# Reading a nanobody interface on DmX-like protein 2

A tryptophan sits in a strand of this site on DmX-like protein 2 from Sarcoptiformes, near an exposed stretch of mostly hydrophobic residues. The binder is a 123-residue nanobody. All structures and outcomes here are computed, so any verdict on binding is a prediction from a modeled interface and not a measurement.

Target sequence, possibly a single domain: MQCHSKTASDFTFLGASSLVMTAGQSADHKNIALWDTLLPQKKCLVTSFACHEHSGASAILYAPLNQLLITGGKKGDVFVFDMRQRVQRDRFQAHESAVKCMALDPGEEFFVTGSADGDIKVWGLGAVRILFYSFPGEHSRSTLFRNIGMGVSHLYVDQNGRLFSCGADGSMKFRQLPDRGINNIINTI

Starting nanobody: QVQLVESGGGLAQAGGSLRLSCAASGRLSSDYITAWFRQPPGKEREFVAAGAWSDGSTYYADSVKGRFTISRDNAKNTVYLQMNSLKPEDTAVYYCAAEENKGYLNIRSADYWGQGTQVTVSS

Backbone model:
């Protein structure tokens, strides 16, 4: 099934349903699309969204408890859509390079972005965009040459708030994030 | 170059109210975020509340949610923190902070800081 005219980079299910969101790059800039996999191929497109217009979308998450769709772009930008109200709630520049991957806290207190430069950032899901943590260079290979890798390759957050990551430095790392809320806001600089 | 000046601190009884003000001198963009932080005695500075004034959205630390309200008066270039149902644990130096250029607030830092205003809540 052709989802996007140029590239298809990521997808997510909308819960335990037949609905799939795809992220990619299309000539018409509708870089996010929703599909009903129970419908015939000619009728399966439900709707599409224009975002990340000139570079394309590279990562996508769905937060079912808050009904939020979060998309990451190849220029490091992130969009947050309220799927209940069908509006764009937020946009911001998360990284200076492509958002390669994202992960969602199962309790939906935060989400995590990983960049092509190897940076990892942890963001709140609230209406004001709060950066809780920044881990620069976590998976970069900049010691001898310019970064040749793709930075952060994969992220995962488990039920206990452990963040797992891997990337271009050949490593897999994990760390325990603090409380899922922000009641423990500590400057660790 | 922006200066932030807090006022309105002082002594309150538990269960009482105070309103803090943060006046900004200089020009802040319409996309700026303001926040209140506080430093309790002998503890590290902690986040209290934030407002994103491009769309009016707000965010609160769990410890103050439902009791404190952040707001802005556009005409006066002033941000307020209304503090209701005060508790002795709210005793701290309160700092106004602003972030202008990013579209998000780092919970640990900001571009501009005020000098702080003391709030003391007696039991």
């Amino acid at each position: 099934m052709q989802c996007h005219s140029k590239t298809a980079s990521d997808f997510t299910f909308l819960g335990a349903s037949s609905l799939v969101m795809t992220a990619g790059q299309s000539a018409d800039h509708k870089n996010i699309a929703l599909w009903d996999t129970l419908l015939p191929q000619k009728k399966c497109l439900v709707t599409s969204f224009a975002c990340h217009e000139h570079s394309g979308a590279s990562a996508i998450l769905y937060a079912p408890l808050n009904q939020l769709l979060i998309t990451g772009g190849k220029k490091g930008d992130v969009f947050v859509f309220d799927m209940r109200q069908r509006v764009q709630r937020d946009r911001f520049q998360a990284h200076e390079s492509a958002v390669k991957c994202m992960a969602l806290d199962p309790g939906e207190e935060f989400f995590v972005t990983g960049s092509a430069d190897g940076d990892i950032k942890v963001w709140g899901l609230g209406a004001v965009r709060i950066l809780f943590y920044s881990f620069p260079g976590e998976h970069s290979r900049s010691t001898l040459f310019r970064n040749i890798g793709m930075g952060v390759s994969h992220l995962y957050v488990d039920q206990n708030g452990r963040l797992f990551s891997c990337g271009a430095d050949g490593s897999m790392k994990f760390r325990q994030l603090p409380d899922r809320g922000i009641n423990n806001i500590i400057n660790t600089i | 170059q922006v200066q932030l000046v807090e006022s309105g601190g002082g002594l309150a009884q538990a269960g009482g109210s105070l309103r803090l003000s943060c006046a900004a001198s200089g020009r802040l963009s319409s996309d700026y975020i303001t926040a209140w932080f506080r430093q309790p005695p002998g503890k590290e500075r902690e986040f209290v509340a934030a407002g994103a004034w491009s769309d009016g959205s707000t965010y609160y630390a769990d410890s103050v949610k439902g009791r404190f309200t952040i707001s802005r008066d556009n005409a006066k270039n002033t941000v307020y923190l209304q503090m209701n149902s005060l508790k002795p644990e709210d005793t701290a130096v309160y700092y106004c902070a602003a972030e202008e250029n990013k579209g998000y607030l780092n919970i640990r830092s900001a571009d501009y800081w005020g000098q702080g205003t003391q709030v003391t809540v007696s039991s």

Numbering runs sequentially along each chain, without an antibody scheme. The tryptophan is the target's Trp123, and the stretch runs from Ala127 to Tyr133. Every edit is in the binder, and each mutant is made from and compared with the reference, the best design so far.

## 1. What does A50E/Y104L do?

Ala50 in CDR2 grazes the target's Val128, while Tyr104 in CDR3 packs against its Trp123, Arg129 and Leu131. The mutant is strongly disfavored by the calculation, and no reliable pose emerges. A charge beside a hydrophobic residue or the loss of an aromatic ring could be responsible, but the pair cannot be separated.

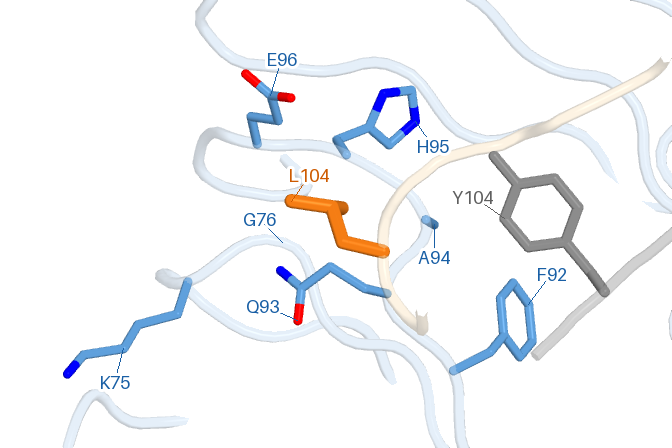
Y104L overlaid on the reference pose near target Phe92, Gln93 and His95, with the old side chain gray, the new one orange and target residues blue. Only one of the repeated predictions is pictured each time, with dashes for its possible hydrogen bonds; some don't hold up in repeat predictions, and the text doesn't count them.

## 2. How does N106V/R108G fare?

In CDR3, Asn106 rests on the target's Leu131, and Arg108 hydrogen-bonds to the backbone of target Phe132 while lying against Tyr133. This mutant comes out far behind in the prediction, with no dependable placement. Glycine removes the arginine side chain and may loosen the loop, though valine could share the blame.

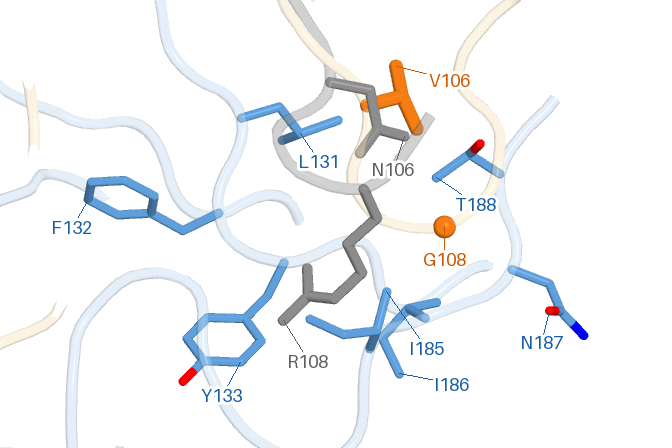
N106V/R108G near target Leu131, Phe132 and Tyr133.

## 3. What follows from D31N?

Asp31 in CDR1 has no lasting contact with the target. The calculation disfavors the mutant. Asn31 makes no lasting contact either, yet the binder adopts a different pose. The edit removes a negative charge, but the contacts do not explain the result.

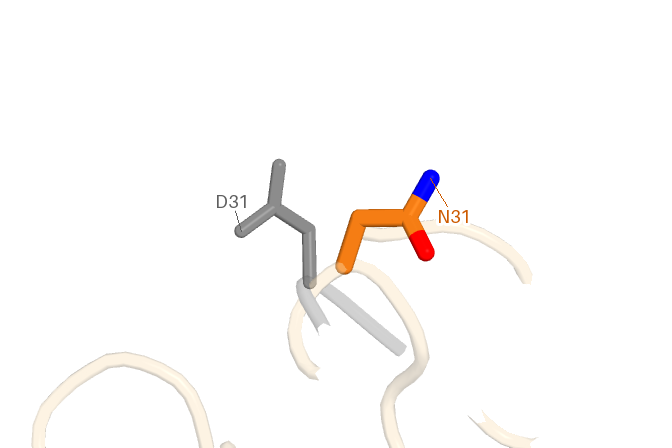
D31N with the old binder overlaid on the new pose and no target residue close enough to draw.

## 4. What happens with Y104T?

Threonine replaces the CDR3 tyrosine that lies against target Trp123, Arg129 and Leu131. The mutant falls far behind in the prediction and cannot be placed with confidence. This single edit suggests that the interface depends on the broad ring, which can cover several hydrophobic surfaces that a short, branched side chain cannot span.

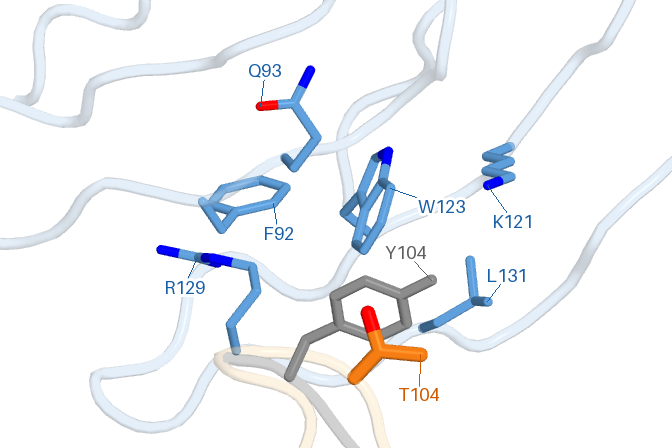
Y104T overlaid on the reference pose near target Trp123, Arg129 and Leu131.

## 5. How does Y59H compare?

Tyr59 in CDR2 packs on the target's Val128 and Ile130. The mutant is disfavored by the calculation. His59 keeps both contacts, but the pose shifts and the binder's framework Phe47 now meets Ile130. A smaller, more polar ring probably covers these aliphatic side chains less well.

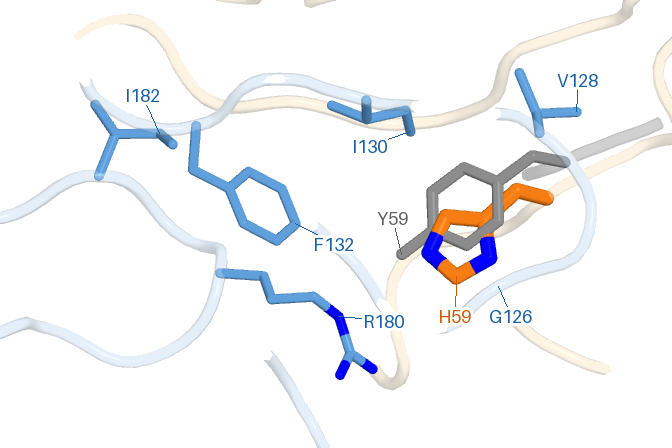
Y59H near target Val128, Ile130 and Phe132.

## 6. What is the effect of L105A?

Leu105 in CDR3 forms backbone-to-backbone hydrogen bonds with target Arg129 and Leu131, much as neighboring strands pair. The prediction puts the mutant far behind, and no trustworthy pose is found. Alanine has the same backbone groups, so the leucine side chain presumably helps hold the segment in position.

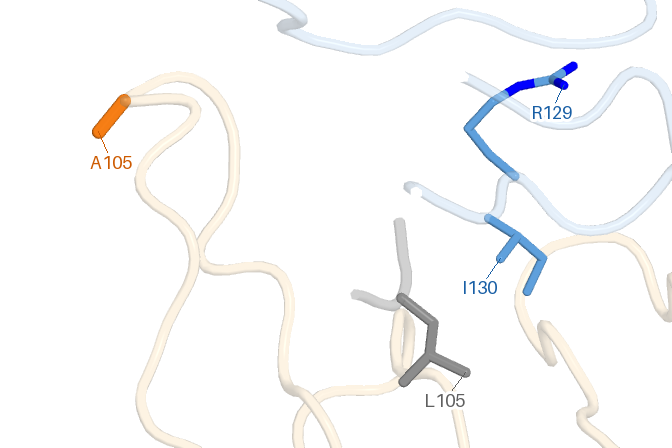
L105A overlaid on the reference pose near target Arg129 and Ile130.

## 7. Where does A52K lead?

Ala52 in CDR2 sits against the target's Val128. The mutant is strongly favored by the calculation and becomes the reference. Lys52 lightly touches target Val128 and Asp90. Its long carbon chain may suit the valine while its positive tip approaches the aspartate. No salt bridge appears, however, and such light contacts only partly explain so large a gain.

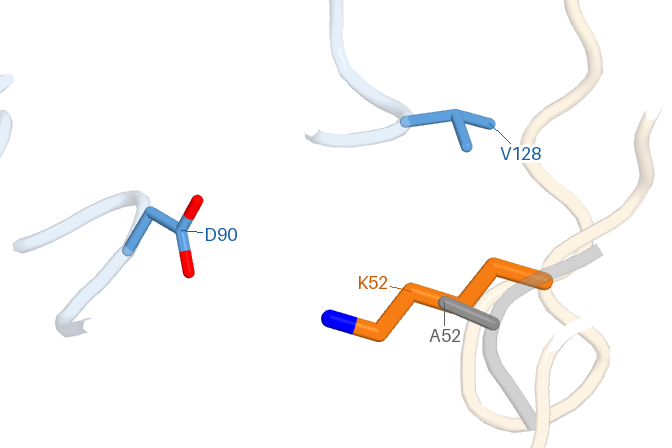
A52K near target Asp90 and Val128.

## 8. What does G56D/E100Q change?

Neither Gly56 in CDR2 nor Glu100 in CDR3 touches the target steadily. The mutant comes out ahead in the prediction, so both edits join A52K in the reference. The new residues also lack steady contacts. Net charge is unchanged, so its redistribution or an altered loop shape may help, but neither edit can be credited alone.

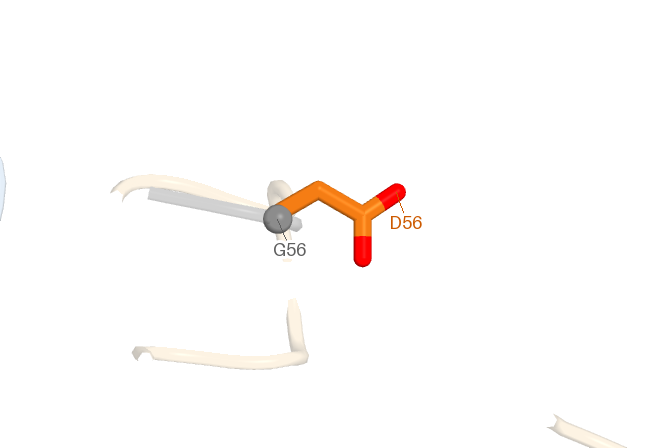
G56D, with no target residue close enough to draw.

## 9. What comes of G103S?

Gly103 in CDR3 brushes the target's Phe92 and Arg129. The calculation heavily disfavors the mutant. Ser103 packs on Phe92, and the binder's Tyr59 gains a contact with target Gly126, so added contacts need not mean a better design. Glycine may allow a backbone turn or close approach that a side chain hinders.

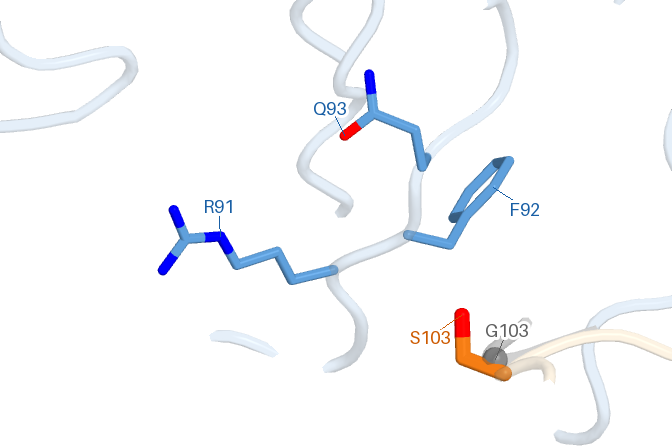
G103S near target Arg91, Phe92 and Gln93.

## 10. How does R108N do?

Arg108 in CDR3 bonds to the backbone of target Phe132 and leans on Tyr133. The mutant comes out behind in the prediction. Asn108 holds no steady contact with the target. Although asparagine can donate hydrogen bonds, it is probably too short to reach that backbone or lie along the ring.

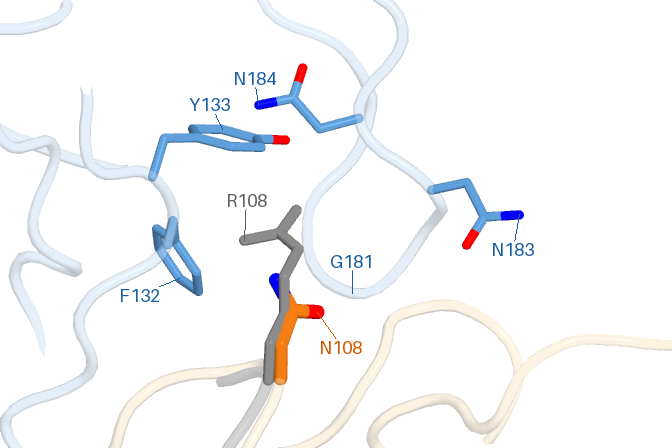
R108N near target Phe132 and Tyr133.

## 11. What does I107L bring?

Ile107 in CDR3 packs against target Ile130 and Phe132 and shares a backbone hydrogen bond with Leu131. The mutant is sharply disfavored by the calculation. Leu107 retains the packing but loses the bond. The two side chains are isomers, which points to shape: isoleucine branches next to the backbone and tends to suit an extended strand.

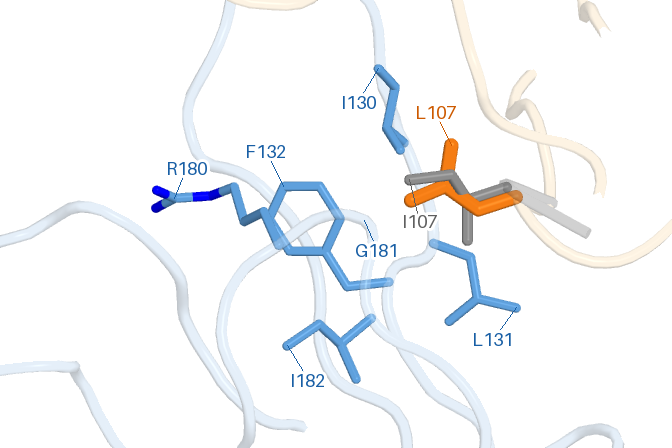
I107L near target Ile130, Leu131 and Phe132.

## 12. How do the edits in I107L/R108N combine?

Together, Ile107 and Arg108 engage the target from Ile130 to Tyr133 through packing and hydrogen bonds. The double mutant lands far behind in the prediction. Leu107 still meets Ile130 and Phe132 but lacks the bond to Leu131, and Asn108 only skims target Thr188. Each edit is unfavorable alone, and neither appears to compensate for the other.

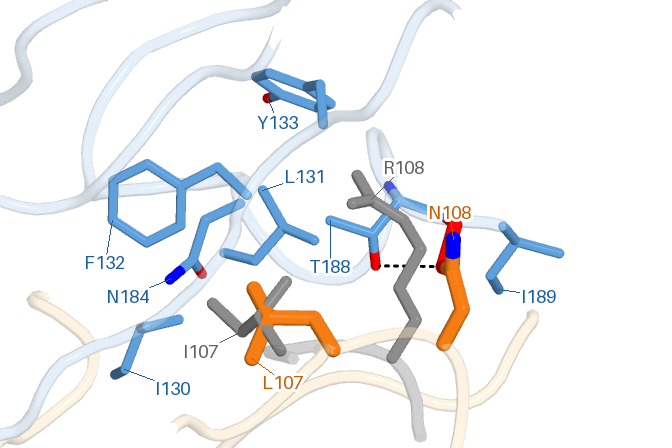
I107L/R108N near target Ile130, Phe132, Tyr133 and Thr188.

## 13. What about D31N/I107L?

Asp31 has no steady target partner, whereas Ile107 contacts target Ile130, Leu131 and Phe132. The calculation strongly disfavors this pair. Asn31 remains without a partner, and the binder's Ile33 gains a contact with target Val128. Leu107 keeps both its packing and the backbone bond this time, so losing that bond cannot be the whole explanation for leucine's poor showing. A subtler mismatch of shape is plausible.

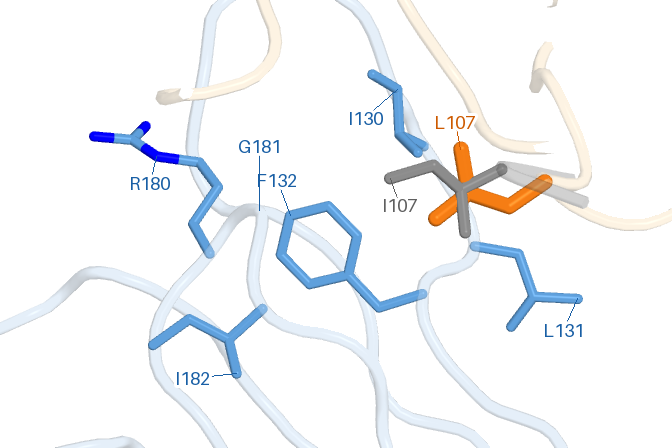
I107L near target Ile130, Leu131 and Phe132.

## 14. How does N101G/R108N turn out?

Asn101 in CDR3 makes no sustained target contact, while Arg108 engages target Phe132 and Tyr133. The mutant comes out far behind in the prediction. Neither new residue holds a contact, the pose moves, and the binder's Tyr59 loses the contact it has with Phe132 in the reference. The setback exceeds that of R108N alone, suggesting that glycine adds unhelpful flexibility.

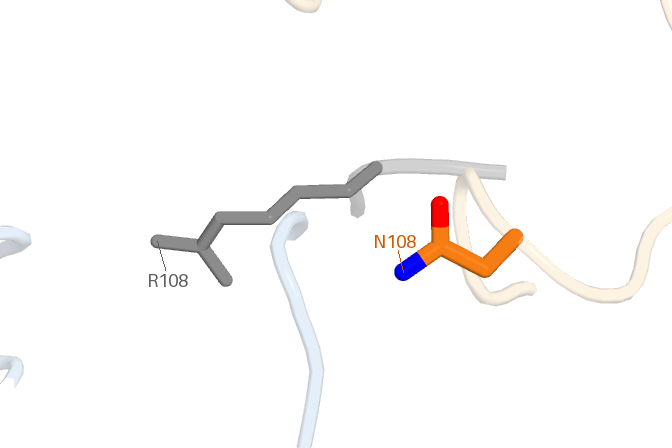
R108N with the old binder overlaid on the new pose and no target residue close enough to draw.

## 15. What results from G103A/Y104T?

Gly103 lightly touches target Phe92 and Arg129, and Tyr104 now packs on Phe92 as well as Trp123, Arg129 and Leu131. The mutant is heavily disfavored by the calculation, leaving no reliable pose. Y104T alone has that effect on the starting design, so losing the ring may suffice, and alanine's share is unknown.

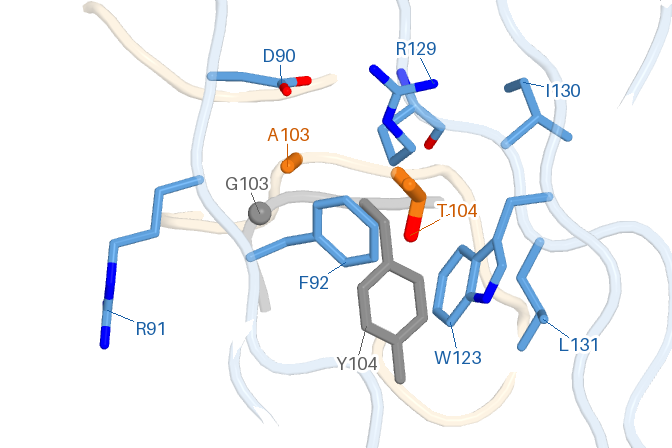
G103A/Y104T overlaid on the reference pose near target Phe92, Trp123, Arg129 and Leu131.

## 16. How does Y104I measure up?

Isoleucine takes the place of the tyrosine nestled against target Phe92, Trp123, Arg129 and Leu131. The prediction leaves this mutant far behind, without a dependable placement. Hydrophobicity alone seems insufficient. Leucine, threonine and isoleucine all lack the reach and flat face of tyrosine, as well as its distant hydroxyl.

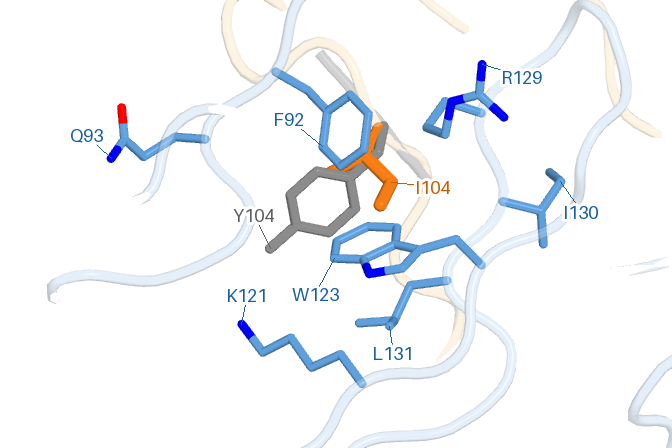
Y104I overlaid on the reference pose near target Phe92, Trp123, Arg129 and Leu131.

## 17. What does K102R/I107L do?

Lys102 in CDR3 grazes target Phe92 and Gln93, and Ile107 lies along target Ile130 to Phe132. The calculation strongly disfavors the mutant, and its pose shifts. Arg102 packs and forms a backbone bond with the target's Ala50, adding a salt bridge to target Glu53, while Leu107 moves to target Val87. The binder's Tyr59 and Asn106 lose target Phe132 and Leu131, respectively. The new contacts apparently cannot replace the strand pairing.

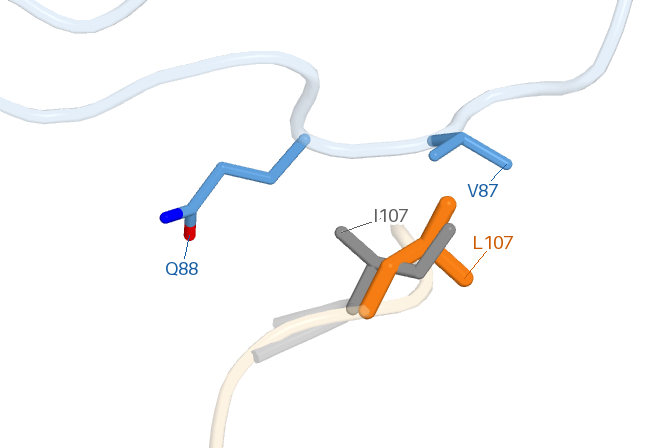
I107L near target Val87 and Gln88, with the old binder overlaid on the new pose.

## 18. How does K102R/N106D fare?

Lys102 just reaches target Phe92 and Gln93, and Asn106 rests on target Leu131. The mutant comes out far behind in the prediction. Both new residues keep the same partners, so the contacts do not explain the drop. A negative charge against leucine could be costly, but neither edit is tested alone.

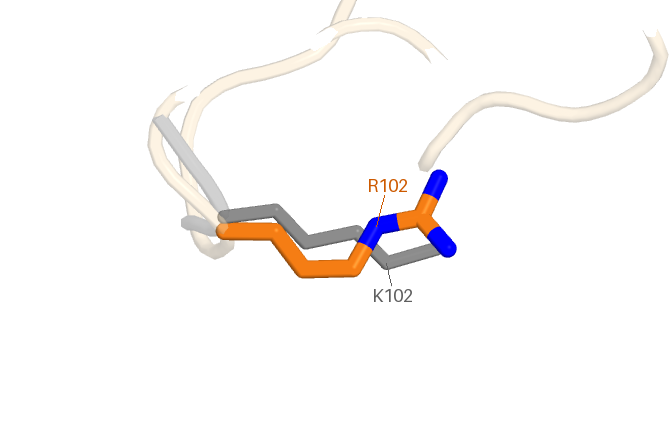
K102R, with no target residue close enough to draw.

## Which design stands overall?

The best design carries A52K/G56D/E100Q. It comes out far ahead of the start in the prediction, with a confidently modeled interface.

Final nanobody: QVQLVESGGGLAQAGGSLRLSCAASGRLSSDYITAWFRQPPGKEREFVAAGKWSDDSTYYADSVKGRFTISRDNAKNTVYLQMNSLKPEDTAVYYCAAEQNKGYLNIRSADYWGQGTQVTVSS

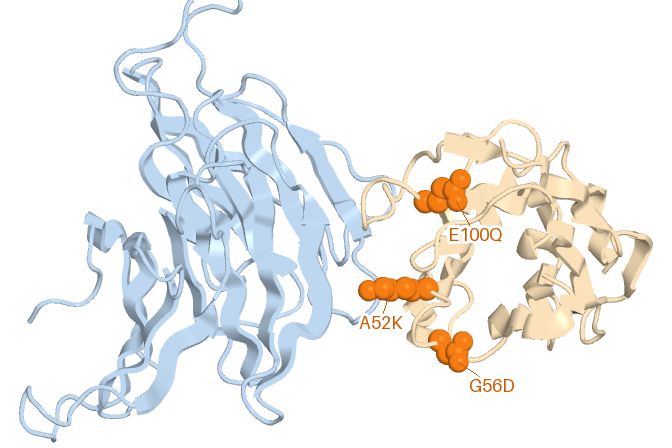
The whole final complex, with the target pale blue, the binder pale orange and side chains that differ from the start as orange spheres.

## What does this target want from a binder?

The predictions favor a CDR3 that pairs its backbone with target Arg129 and Leu131 through the binder's Leu105 and Ile107. Both side chains pack on target Ile130, and Ile107 also meets Phe132, where its particular branching seems to matter. Position 104 calls for tyrosine's broad ring against target Phe92, Trp123, Arg129 and Leu131, with glycine before it. Position 108 suits a long hydrogen-bond donor, arginine, that reaches target Phe132 and Tyr133. The binder's neutral Asn106 rests on target Leu131, though its role is never isolated.

In CDR2, the predictions favor lysine over alanine at 52, beside target Val128, and tyrosine over histidine at 59, across target Val128, Ile130 and Phe132. The binder's Ser57 touches target Ala127 but is untested. Asp56 and Gln100 are supported only as a pair.

The calculation argues against replacing the ring at 104 with a smaller side chain, shortening 105 or 108, and putting leucine at 107, serine at 103 or asparagine at 31. Conservative swaps and extra contacts are no guarantee of better predicted binding on this surface.